Researcher: The target is a transcriptional regulator from Burkholderiales; the sequence may be one domain of it.

Target sequence: MDKLLRFLNALGKSERAAFCADCGTSEQYLRKAISVQQRLGADLCIKIDKASRGEILCEDLRPDIDWAYLRGPLFLGESVNPEASSDVGA

Starting nanobody, numbered sequentially from its first residue: QVQLVESGGGLVQSGDSLRLSCTASGRGSSLPRMGWYRQAPGKRRELVADIRLLGTTKYADSVKGRFTISRDNTKDTVYLQMNSLKPEDTAVYYCNAEALMTGVEYWGKGTQVTVSS

Backbone model:
């Protein structure tokens, strides 16, 4: 959460607003969550990771979740057809 | 609109040092990734070093240990300290930055660095 705070403070005002909107949240919500050390939901962690282009990782936000397990090939999926791009389809 | 302005290039001798600077001008925007690329005549443009907003750095193997990238976020400026320069470091050095939300890349006009034996 400290890393998220430093990241938000390092952005320019308009970029910070756009970043939060792209995550589907607000700066006010994120700053409140940081202030009270509230755990962010996994969906929001993923959105922050993506919107920050990997500067803030899911692991930085929720180290208690086994993200490495979720990233493993098992969840790329038995239902994805591998024929098209080696990762597509069953 | 962001403009990247490089300075600090020049002609030096082998073993000398140079320090490049690049400042984002036009408005005080935070650029989450800033860095340096170089291109020698007849070669592809290659990454030299980049630095992220929170200070994480990456270096090309050919410059590791000799070059140091740093940034001053209050001035939107990135620096490249180039020590122990070699003739193979001769190139045009380009400042590069990437916009966080759009991924649009900005490039400087480049500054010539020439290292003579």
């Amino acid at each position: 959460m400290d890393k998220l705070l430093r990241f938000l403070n390092a952005l320019g005002k308009s970029e910070r607003a756009a970043f939060c909107a792209d995550c589907g949240t607000s700066e006010q919500y994120l700053r409140k969550a940081i202030s009270v050390q509230q755990r962010l939901g996994a969906d929001l962690c993923i959105k922050i990771d993506k919107a920050s282009r990997g500067e803030i990782l899911c692991e930085d936000l929720r180290p208690d979740i086994d993200w490495a397990y979720l990233r493993g090939p098992l969840f790329l999926g038995e239902s994805v057809n591998p024929e098209a791009s080696s990762d597509v389809g069953a | 609109q962001v403009q990247l302005v490089e300075s600090g290039g020049g002609l030096v001798q082998s073993g000398d040092s140079l320090r490049l600077s690049c400042t984002a001008s036009g408005r005080g925007s935070s650029l989450p990734r800033m860095g340096w690329y170089r291109q020698a005549p007849g070669k592809r443009r290659e990454l030299v070093a980049d630095i992220r907003l929170l200070g994480t750095t990456k270096y090309a193997d050919s410059v590791k240990g000799r070059f140091t990238i740093s940034r001053d976020n209050t001035k939107d400026t990135v620096y490249l300290q180039m020590n122990s320069l070699k003739p193979e470091d001769t190139a045009v050095y380009y400042c590069n930055a990437e916009a966080l939300m759009t991924g649009v890349e900005y490039w400087g006009k480049g500054t010539q660095v020439t290292v003579s034996s």

Modeller: The structures and the binding effects discussed here are all computed predictions; none has been measured.

Researcher: Does arginine 52 to methionine, together with methionine 101 to leucine, confer improved recognition of the target?

Modeller: In the template, Arg52 in CDR2 packs against the target's Glu55, and Met101 in CDR3 covers the target's Ala18, Phe19 and Asp22. No; recognition is predicted to be unaffected, and the template stays. Met52 still rests on Glu55. Leu101 keeps Ala18 and Phe19, leaves Asp22, and gains a backbone hydrogen bond to the target's Arg53. Both residues at 101 are nonpolar and similar in size, which may be why little changes.

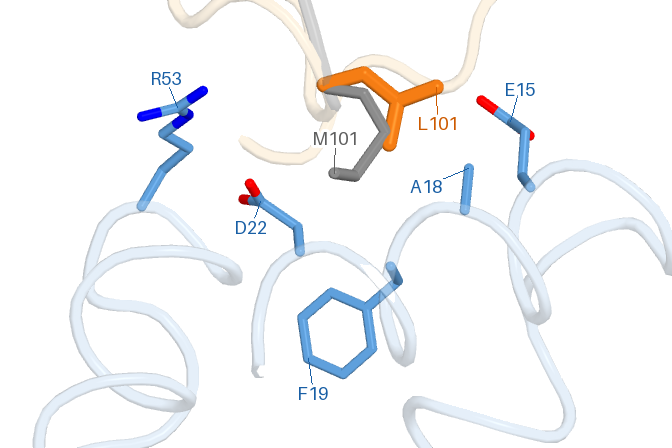
Binder substitution methionine 101 (gray) to leucine (orange), with the target's Glu15, Ala18, Phe19, Asp22 and Arg53 in blue. Each close-up shows one of several predicted models, with close polar atoms joined by dashes; the text follows the consensus of the predictions, so the two can differ.

Researcher: True or false: serine 30 to threonine plus leucine 100 to valine would boost the binder's affinity for the target.

Modeller: Ser30, in CDR1, makes a backbone hydrogen bond to the target's Glu15. Leu100, in CDR3, packs on the target's Phe7, Leu11 and Ser52. False; predicted affinity goes down, so the template is unchanged. Neither new residue can be placed reliably. Valine is smaller than leucine and may fill the space beside Phe7 and Leu11 less well, but the pair doesn't show which substitution does the harm.

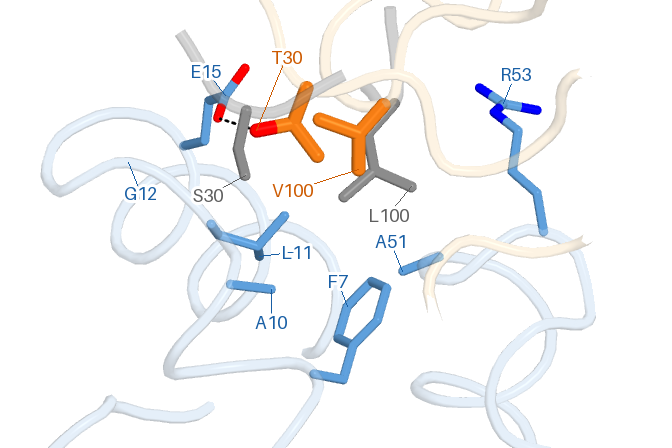
Binder substitutions leucine 100 to valine and serine 30 to threonine, near the target's Phe7, Leu11, Glu15 and Arg53.

Researcher: Is complex formation with the target favoured or disfavoured by serine 30 to glutamine with leucine 53 to alanine?

Modeller: Ser30 has the same backbone bond to the target's Glu15, while Leu53, in CDR2, packs on the target's Phe7 and Ala10. Disfavoured, according to the predictions; the template stands. The mutant's contacts at both positions are too uncertain to read. Alanine offers much less nonpolar surface than leucine, a plausible cost beside Phe7, though Gln30 may share the blame.

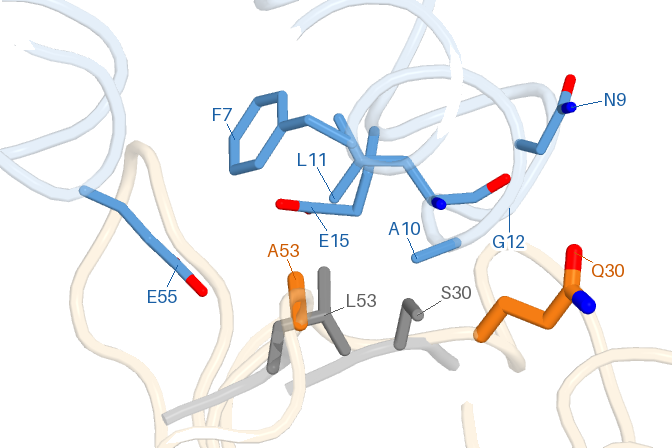
Binder substitutions serine 30 to glutamine and leucine 53 to alanine, near the target's Phe7, Ala10, Leu11 and Glu15.

Researcher: What about a nonpolar CDR1 pair, serine 30 to valine and proline 32 to isoleucine? Does it confer improved recognition?

Modeller: Ser30 offers only its backbone bond to the target's Glu15, and Pro32 has no steady contact with the target. Yes, recognition is predicted to improve, and this mutant becomes the template. Val30 keeps the backbone bond and adds packing on the target's Leu11 and Glu15; Ile32 now reaches Glu55. Leu54 gains a backbone bond to the target's Arg6, while Met101 lets go of Phe19. The added nonpolar contact probably helps, without showing how the gain divides between the two.

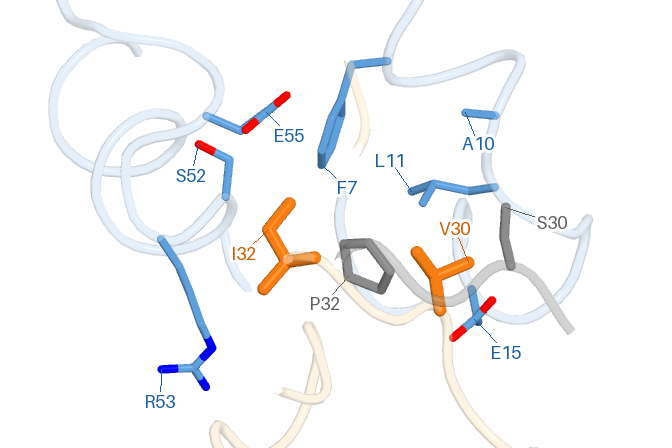
Binder substitutions serine 30 to valine and proline 32 to isoleucine, near the target's Leu11, Glu15, Arg53 and Glu55.

Researcher: On that new template, true or false: arginine 52 to methionine with methionine 101 to leucine would boost affinity for the target.

Modeller: Here Arg52 forms a salt bridge with the target's Glu55 and a side-chain hydrogen bond to the backbone of the target's Arg53. Met101 packs on Ala18 and has a backbone bond to Arg53. True, predicted affinity goes up, and the template now carries both changes. Met52 gives up the polar bonds but still packs on Glu55. Leu101 keeps its backbone bond and covers Glu15, Ala18 and Phe19; Leu53 gains a backbone bond to Glu55. The wider nonpolar contact at 101 may outweigh the lost salt bridge. The same pair made no difference on the starting design, so its value seems to depend on the surroundings.

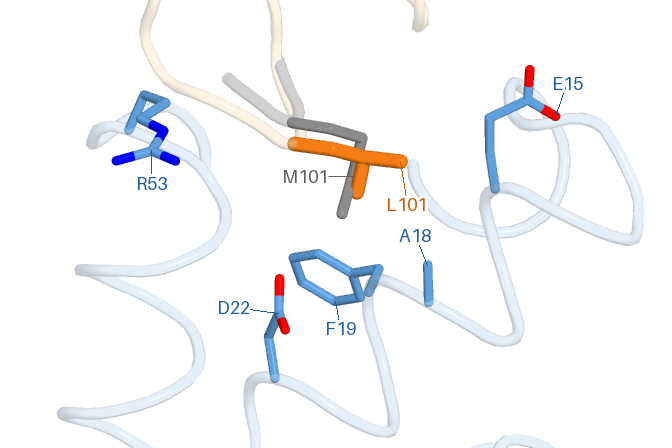
Binder substitution methionine 101 to leucine in the newer template, with the target's Glu15, Ala18, Phe19, Asp22 and Arg53.

Researcher: Is complex formation favoured or disfavoured by serine 29 to aspartate with glutamate 98 to methionine?

Modeller: Ser29, in CDR1, has no steady contact with the target. Glu98, in CDR3, only grazes the target's Arg53. Favoured, by prediction, and this mutant replaces the template. Asp29 still finds no steady partner, whereas Met98 settles against Arg53. Methionine's long nonpolar side chain may use that surface better than glutamate did, despite glutamate's opposite charge. The contacts point towards Met98, but Asp29 isn't tested alone.

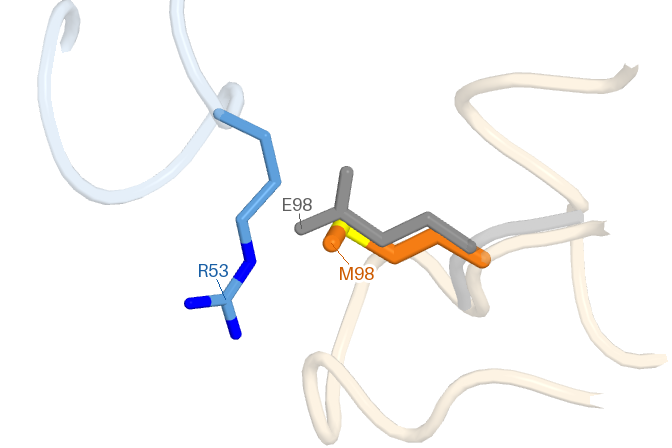
Binder substitution glutamate 98 to methionine, beside the target's Arg53.

Researcher: Does putting acids at two positions, isoleucine 32 to glutamate and threonine 102 to glutamate, confer improved recognition?

Modeller: Ile32 now packs on the target's Phe7, Arg53 and Glu55; Thr102, in CDR3, just brushes Arg53. No, recognition is predicted to worsen greatly, and the template remains. No dependable placement emerges for either glutamate. At 32, a negative charge would replace nonpolar surface close to the target's own Glu55, which is a likely problem even with Arg53 nearby. Glu102's share is unknown.

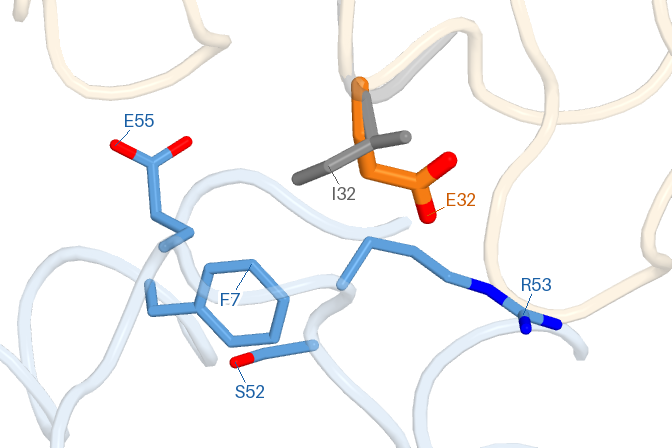
Binder substitution isoleucine 32 to glutamate, laid onto the earlier design's pose, near the target's Phe7, Ser52, Arg53 and Glu55.

Researcher: True or false: leucine 54 to tryptophan and threonine 56 to tyrosine, two larger aromatics in CDR2, would boost affinity.

Modeller: Leu54 packs on the target's Lys3, Arg6, Phe7 and Glu55 and makes a backbone bond to Glu55. Thr56 lightly touches Lys3 and Glu55. False; predicted affinity falls sharply, and the template is kept. The mutant's contacts can't be trusted. Tryptophan is much bulkier than leucine and may not fit among so many neighbours, but Tyr56 could contribute as well.

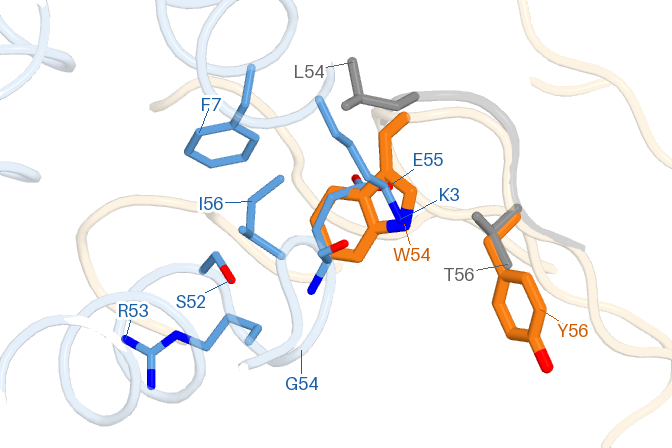
Binder substitutions leucine 54 to tryptophan and threonine 56 to tyrosine, laid onto the earlier design's pose, near the target's Lys3, Phe7 and Glu55.

Researcher: Is complex formation favoured or disfavoured by isoleucine 32 to glycine with leucine 101 to isoleucine?

Modeller: Ile32 touches the target's Phe7, Arg53 and Glu55. Leu101 packs on Glu15, Ala18 and Phe19, with a backbone bond to Arg53. Strongly disfavoured in the predictions; the template doesn't move. Gly32 merely skims Glu55, and Ile101 keeps Glu15 and the backbone bond but loses Ala18 and Phe19. Met52 gains Gly54, yet Leu54, Met98 and Leu100 lose their packing on Glu55, Arg53 and Ser52 respectively. Glycine has no side chain to replace isoleucine's contact, a likely part of the loss.

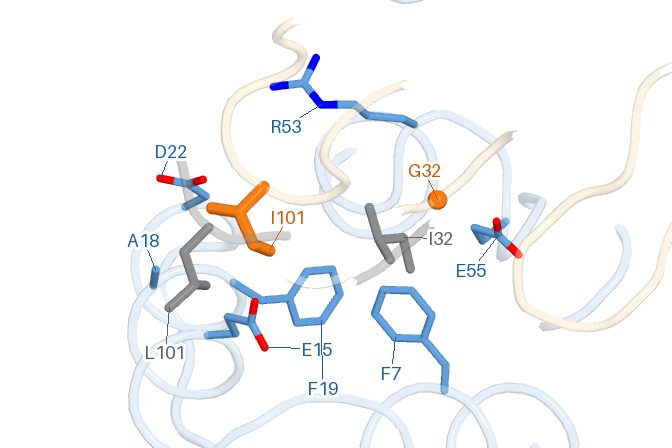
Binder substitutions leucine 101 to isoleucine and isoleucine 32 to glycine, near the target's Phe7, Ala18, Phe19, Arg53 and Glu55.

Researcher: Perhaps polarity fares differently from absence. Does isoleucine 32 to glutamine with leucine 53 to lysine confer improved recognition?

Modeller: Ile32 has its packing on the target's Phe7, Arg53 and Glu55; Leu53 packs on Phe7 and Ala10 and holds Glu55 through its backbone. No, recognition is predicted to worsen, and the template persists. Gln32 actually gains side-chain hydrogen bonds to Glu55 and to the backbone of Ser52, while keeping Phe7 and Arg53. Lys53 keeps its backbone bond and Ala10, reaches Leu11, but leaves Phe7. Gly55 and Thr56 also gain bonds to Glu55, and Val30 drops Leu11. More hydrogen bonds therefore don't bring a better prediction; placing polar groups against nonpolar surface may cost more than they return.

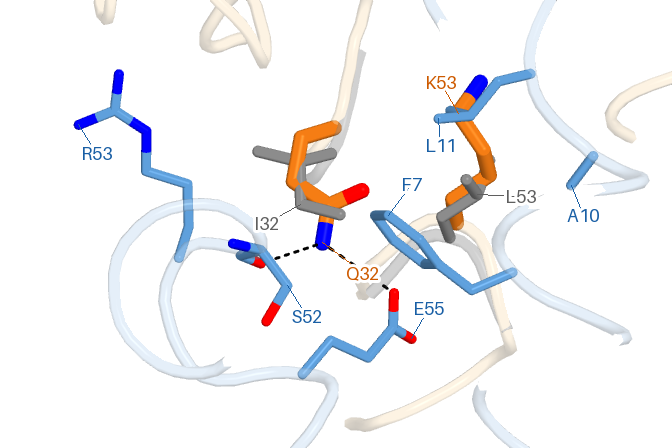
Binder substitutions isoleucine 32 to glutamine and leucine 53 to lysine, near the target's Phe7, Ala10, Leu11, Ser52 and Glu55.

Researcher: Lys3 and Arg6 of the target lie near Leu54. True or false: leucine 54 to glutamate, with valine 30 to asparagine, would boost affinity.

Modeller: Leu54 packs on both those basic residues, and also on the target's Phe7 and Glu55, with a backbone bond to Glu55. Val30 packs on Leu11 and Glu15. False; predicted affinity drops heavily, leaving the template in place. Neither replacement has a pose worth interpreting. A charged Glu54 would sit near Phe7 and the like-charged Glu55, which may cancel any attraction to Lys3 and Arg6. Asn30 also swaps a nonpolar side chain for a polar one, so the blame can't be assigned.

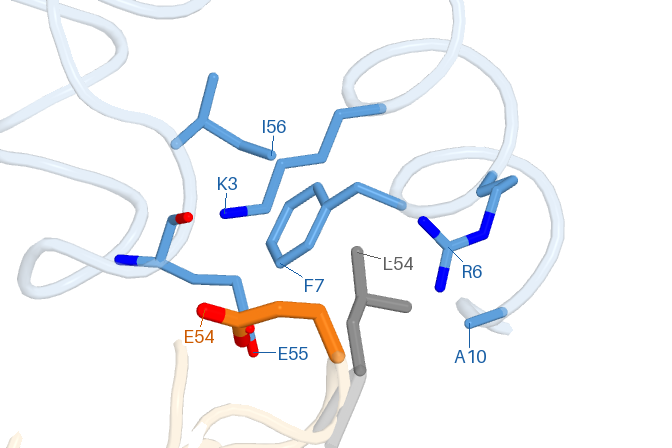
Binder substitution leucine 54 to glutamate, laid onto the earlier design's pose, near the target's Lys3, Arg6, Phe7 and Glu55.

Researcher: Is complex formation favoured or disfavoured by valine 30 to isoleucine with glycine 103 to tyrosine?

Modeller: Val30 packs on the target's Leu11 and Glu15, and Gly103, in CDR3, hardly meets Arg53. Strongly disfavoured, the predictions say; the template holds. Ile30 retains Leu11 but not Glu15, while Tyr103 gains packing on Arg53. These contacts don't account for so large a drop. Adding a bulky side chain where glycine had none may disturb the loop, but that is only a possibility.

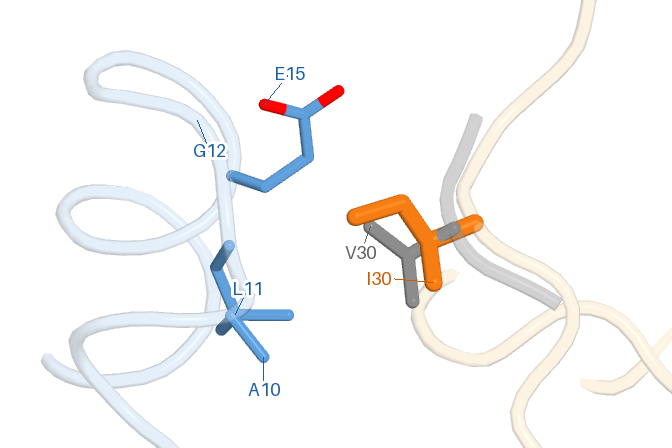
Binder substitution valine 30 to isoleucine, near the target's Ala10, Leu11, Gly12 and Glu15.

Researcher: Does methionine 52 to glycine with leucine 54 to aspartate, a shorter acid this time, confer improved recognition?

Modeller: Met52 packs on the target's Glu55; Leu54 has its contacts with Lys3, Arg6, Phe7 and Glu55, plus the backbone bond. No, recognition is predicted to be far worse, and the template survives intact. The model gives no firm position for either residue. Aspartate would again place negative charge near Glu55 and remove leucine's nonpolar surface, a likely penalty, while Gly52 removes a side chain whose loss may also matter.

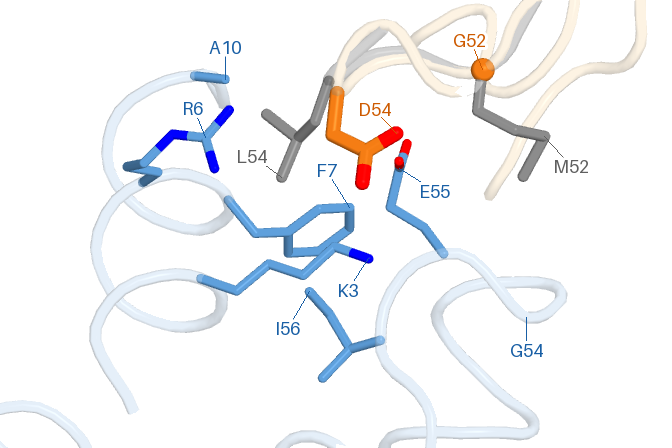
Binder substitutions leucine 54 to aspartate and methionine 52 to glycine, laid onto the earlier design's pose, near the target's Lys3, Arg6, Phe7 and Glu55.

Researcher: True or false: leucine 54 to glycine with glycine 55 to aspartate would boost affinity.

Modeller: Leu54 is the same broad contact, and neighbouring Gly55 barely meets the target's Glu55. False; predicted affinity goes down by a large margin, and the template continues. Both positions lack a credible arrangement in the mutant. Gly54 removes the leucine side chain altogether, and Asp55 brings a negative charge towards Glu55; either could plausibly hurt.

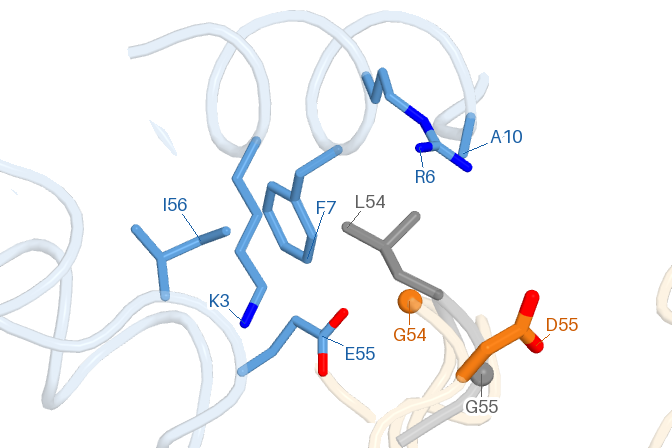
Binder substitutions leucine 54 to glycine and glycine 55 to aspartate, near the target's Lys3, Arg6, Phe7 and Glu55.

Researcher: Is complex formation favoured or disfavoured by two conservative CDR1 changes, valine 30 to isoleucine and isoleucine 32 to valine?

Modeller: Val30 packs on the target's Leu11 and Glu15, and Ile32 on Phe7, Arg53 and Glu55. Neither; formation is predicted to be unaffected, so the template is retained. Ile30 keeps both partners. Val32 keeps Arg53 and Glu55 but loses Phe7. Preserving nonpolar character probably explains the tolerance. It also makes Tyr103 the stronger suspect in the earlier mutant that carried Ile30, though not a proven one.

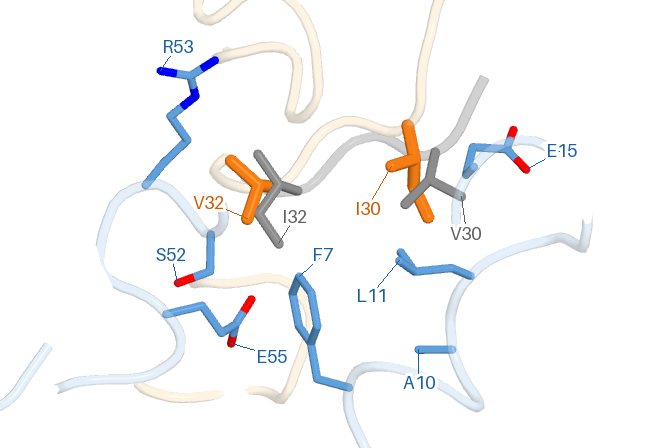
Binder substitutions isoleucine 32 to valine and valine 30 to isoleucine, near the target's Phe7, Leu11, Glu15, Arg53 and Glu55.

Researcher: Does leucine 53 to methionine with threonine 56 to valine confer improved recognition?

Modeller: Leu53 packs on the target's Phe7 and Ala10 and has a backbone bond to Glu55; Thr56 makes slight contact with Lys3 and Glu55. No; predicted recognition is level, and the template remains. Met53 keeps every one of those contacts and adds Leu11. Val56 now only skims Lys3. Methionine is another flexible nonpolar side chain, which fits the lack of change.

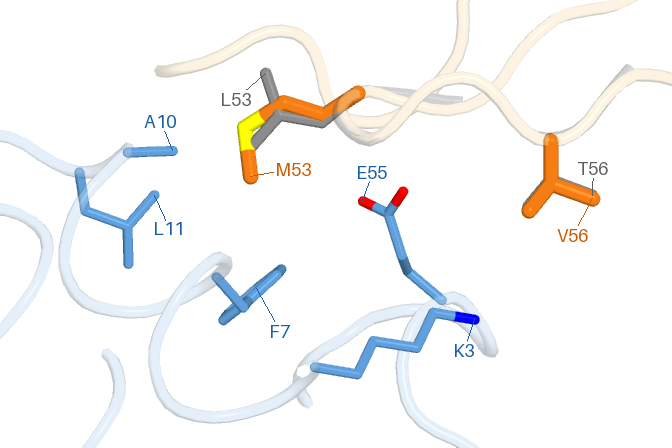
Binder substitutions leucine 53 to methionine and threonine 56 to valine, near the target's Lys3, Phe7, Ala10, Leu11 and Glu55.

Researcher: True or false: isoleucine 32 to leucine with leucine 101 to histidine would boost affinity.

Modeller: Ile32 packs on the target's Phe7, Arg53 and Glu55. Leu101 packs on Glu15, Ala18 and Phe19 and bonds to Arg53 through its backbone. False; predicted affinity falls a long way, and the template is untouched. Leu32 loses Phe7. His101 keeps Ala18 and the backbone bond but loses Glu15 and Phe19, and Leu53 loses its backbone bond to Glu55. Histidine's greater polarity may suit the surface around Ala18 and Phe19 poorly; Leu32's own effect is not isolated.

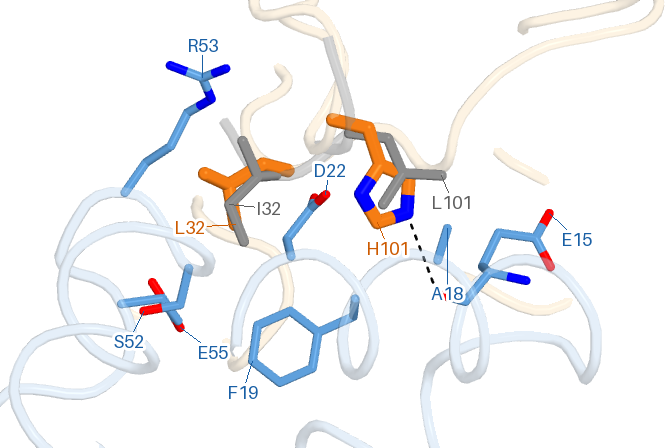
Binder substitutions leucine 101 to histidine and isoleucine 32 to leucine, near the target's Glu15, Ala18, Phe19, Arg53 and Glu55.

Researcher: Is complex formation favoured or disfavoured by glycine 28 to phenylalanine with isoleucine 32 to valine?

Modeller: Gly28, in CDR1, scarcely touches the target's Glu15; Ile32 has its usual trio of Phe7, Arg53 and Glu55. Neither; the predicted effect is nil, and the template carries on. Phe28 finds no lasting contact, and Val32 packs only on Arg53. Valine remains nonpolar, which may be enough at 32, while a large aromatic at 28 brings no visible benefit.

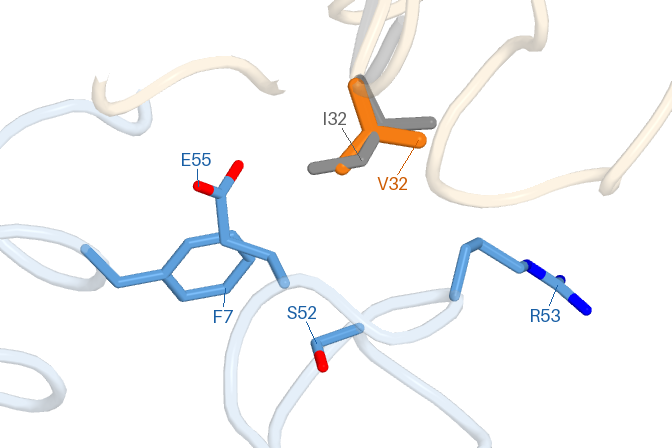
Binder substitution isoleucine 32 to valine, near the target's Phe7, Ser52, Arg53 and Glu55.

Researcher: Does isoleucine 32 to serine with leucine 100 to methionine confer improved recognition?

Modeller: Ile32 packs on the target's Phe7, Arg53 and Glu55; Leu100 packs on Phe7, Leu11 and Ser52, with a backbone bond to Arg53. No, recognition is predicted to worsen greatly, and the template is not replaced. Ser32 keeps only Arg53. Met100 keeps Phe7, Ser52 and the backbone bond but loses Leu11. Serine is small and polar, so lost nonpolar contact at 32 is a likely contributor, with Met100's part unresolved.

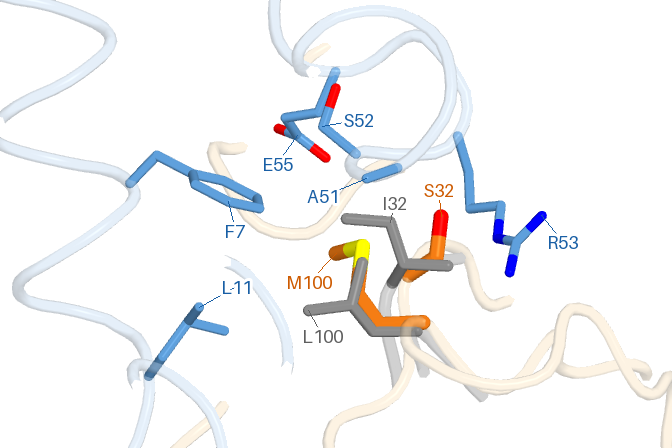
Binder substitutions leucine 100 to methionine and isoleucine 32 to serine, near the target's Phe7, Leu11, Ser52, Arg53 and Glu55.

Researcher: Which design is the overall best, then?

Modeller: The mutant that brought in Asp29 and Met98 is still the template. Relative to the starting nanobody it also carries Val30, Ile32, Met52 and Leu101. It is predicted to bind far better than the start, with moderate confidence in its modelled interface.

Final sequence: QVQLVESGGGLVQSGDSLRLSCTASGRGDVLIRMGWYRQAPGKRRELVADIMLLGTTKYADSVKGRFTISRDNTKDTVYLQMNSLKPEDTAVYYCNAMALLTGVEYWGKGTQVTVSS

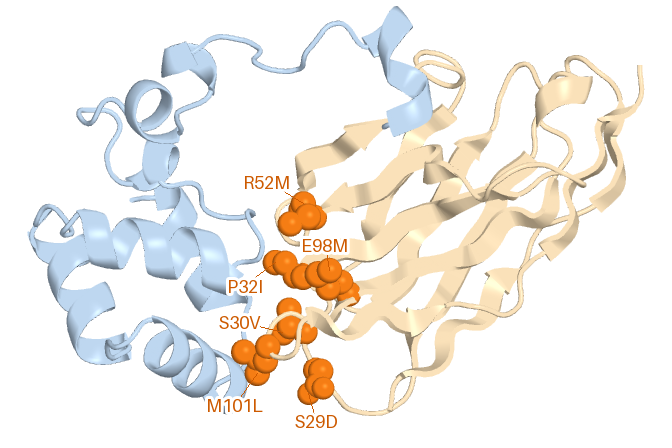
The whole final complex, with the target in pale blue, the binder in pale orange, and the side chains that differ from the start as orange spheres.

Researcher: What does this target want from a binder?

Modeller: The predictions favour a largely nonpolar surface from all three CDRs, laid over the target's Phe7, Ala10, Leu11, Ala18 and Phe19 and reaching the charged residues Arg53 and Glu55.

Leu54 looks central: tryptophan, glutamate, aspartate and glycine all fare far worse there, though always alongside another change. Position 53 accepts leucine or methionine; alanine and lysine appear in weaker pairs. Position 32 favours isoleucine or valine, while glutamate, glutamine, serine and glycine all accompany losses. At 30, valine and isoleucine both look workable.

In CDR3, leucine is the safest choice at 100 and 101. Valine or methionine at 100, and isoleucine or histidine at 101, occur only in losing pairs, so their individual costs remain uncertain. Methionine at 52 and 98 belongs to the best design, but neither is isolated, and Met52 with Leu101 helps only after the CDR1 changes.

What to avoid, on these predictions, is acid at 32 or 54, and trading nonpolar contact for extra hydrogen bonds at 32 and 53. Bulk at 56 or 103 deserves caution rather than a firm ban, because tyrosine was never tested there alone.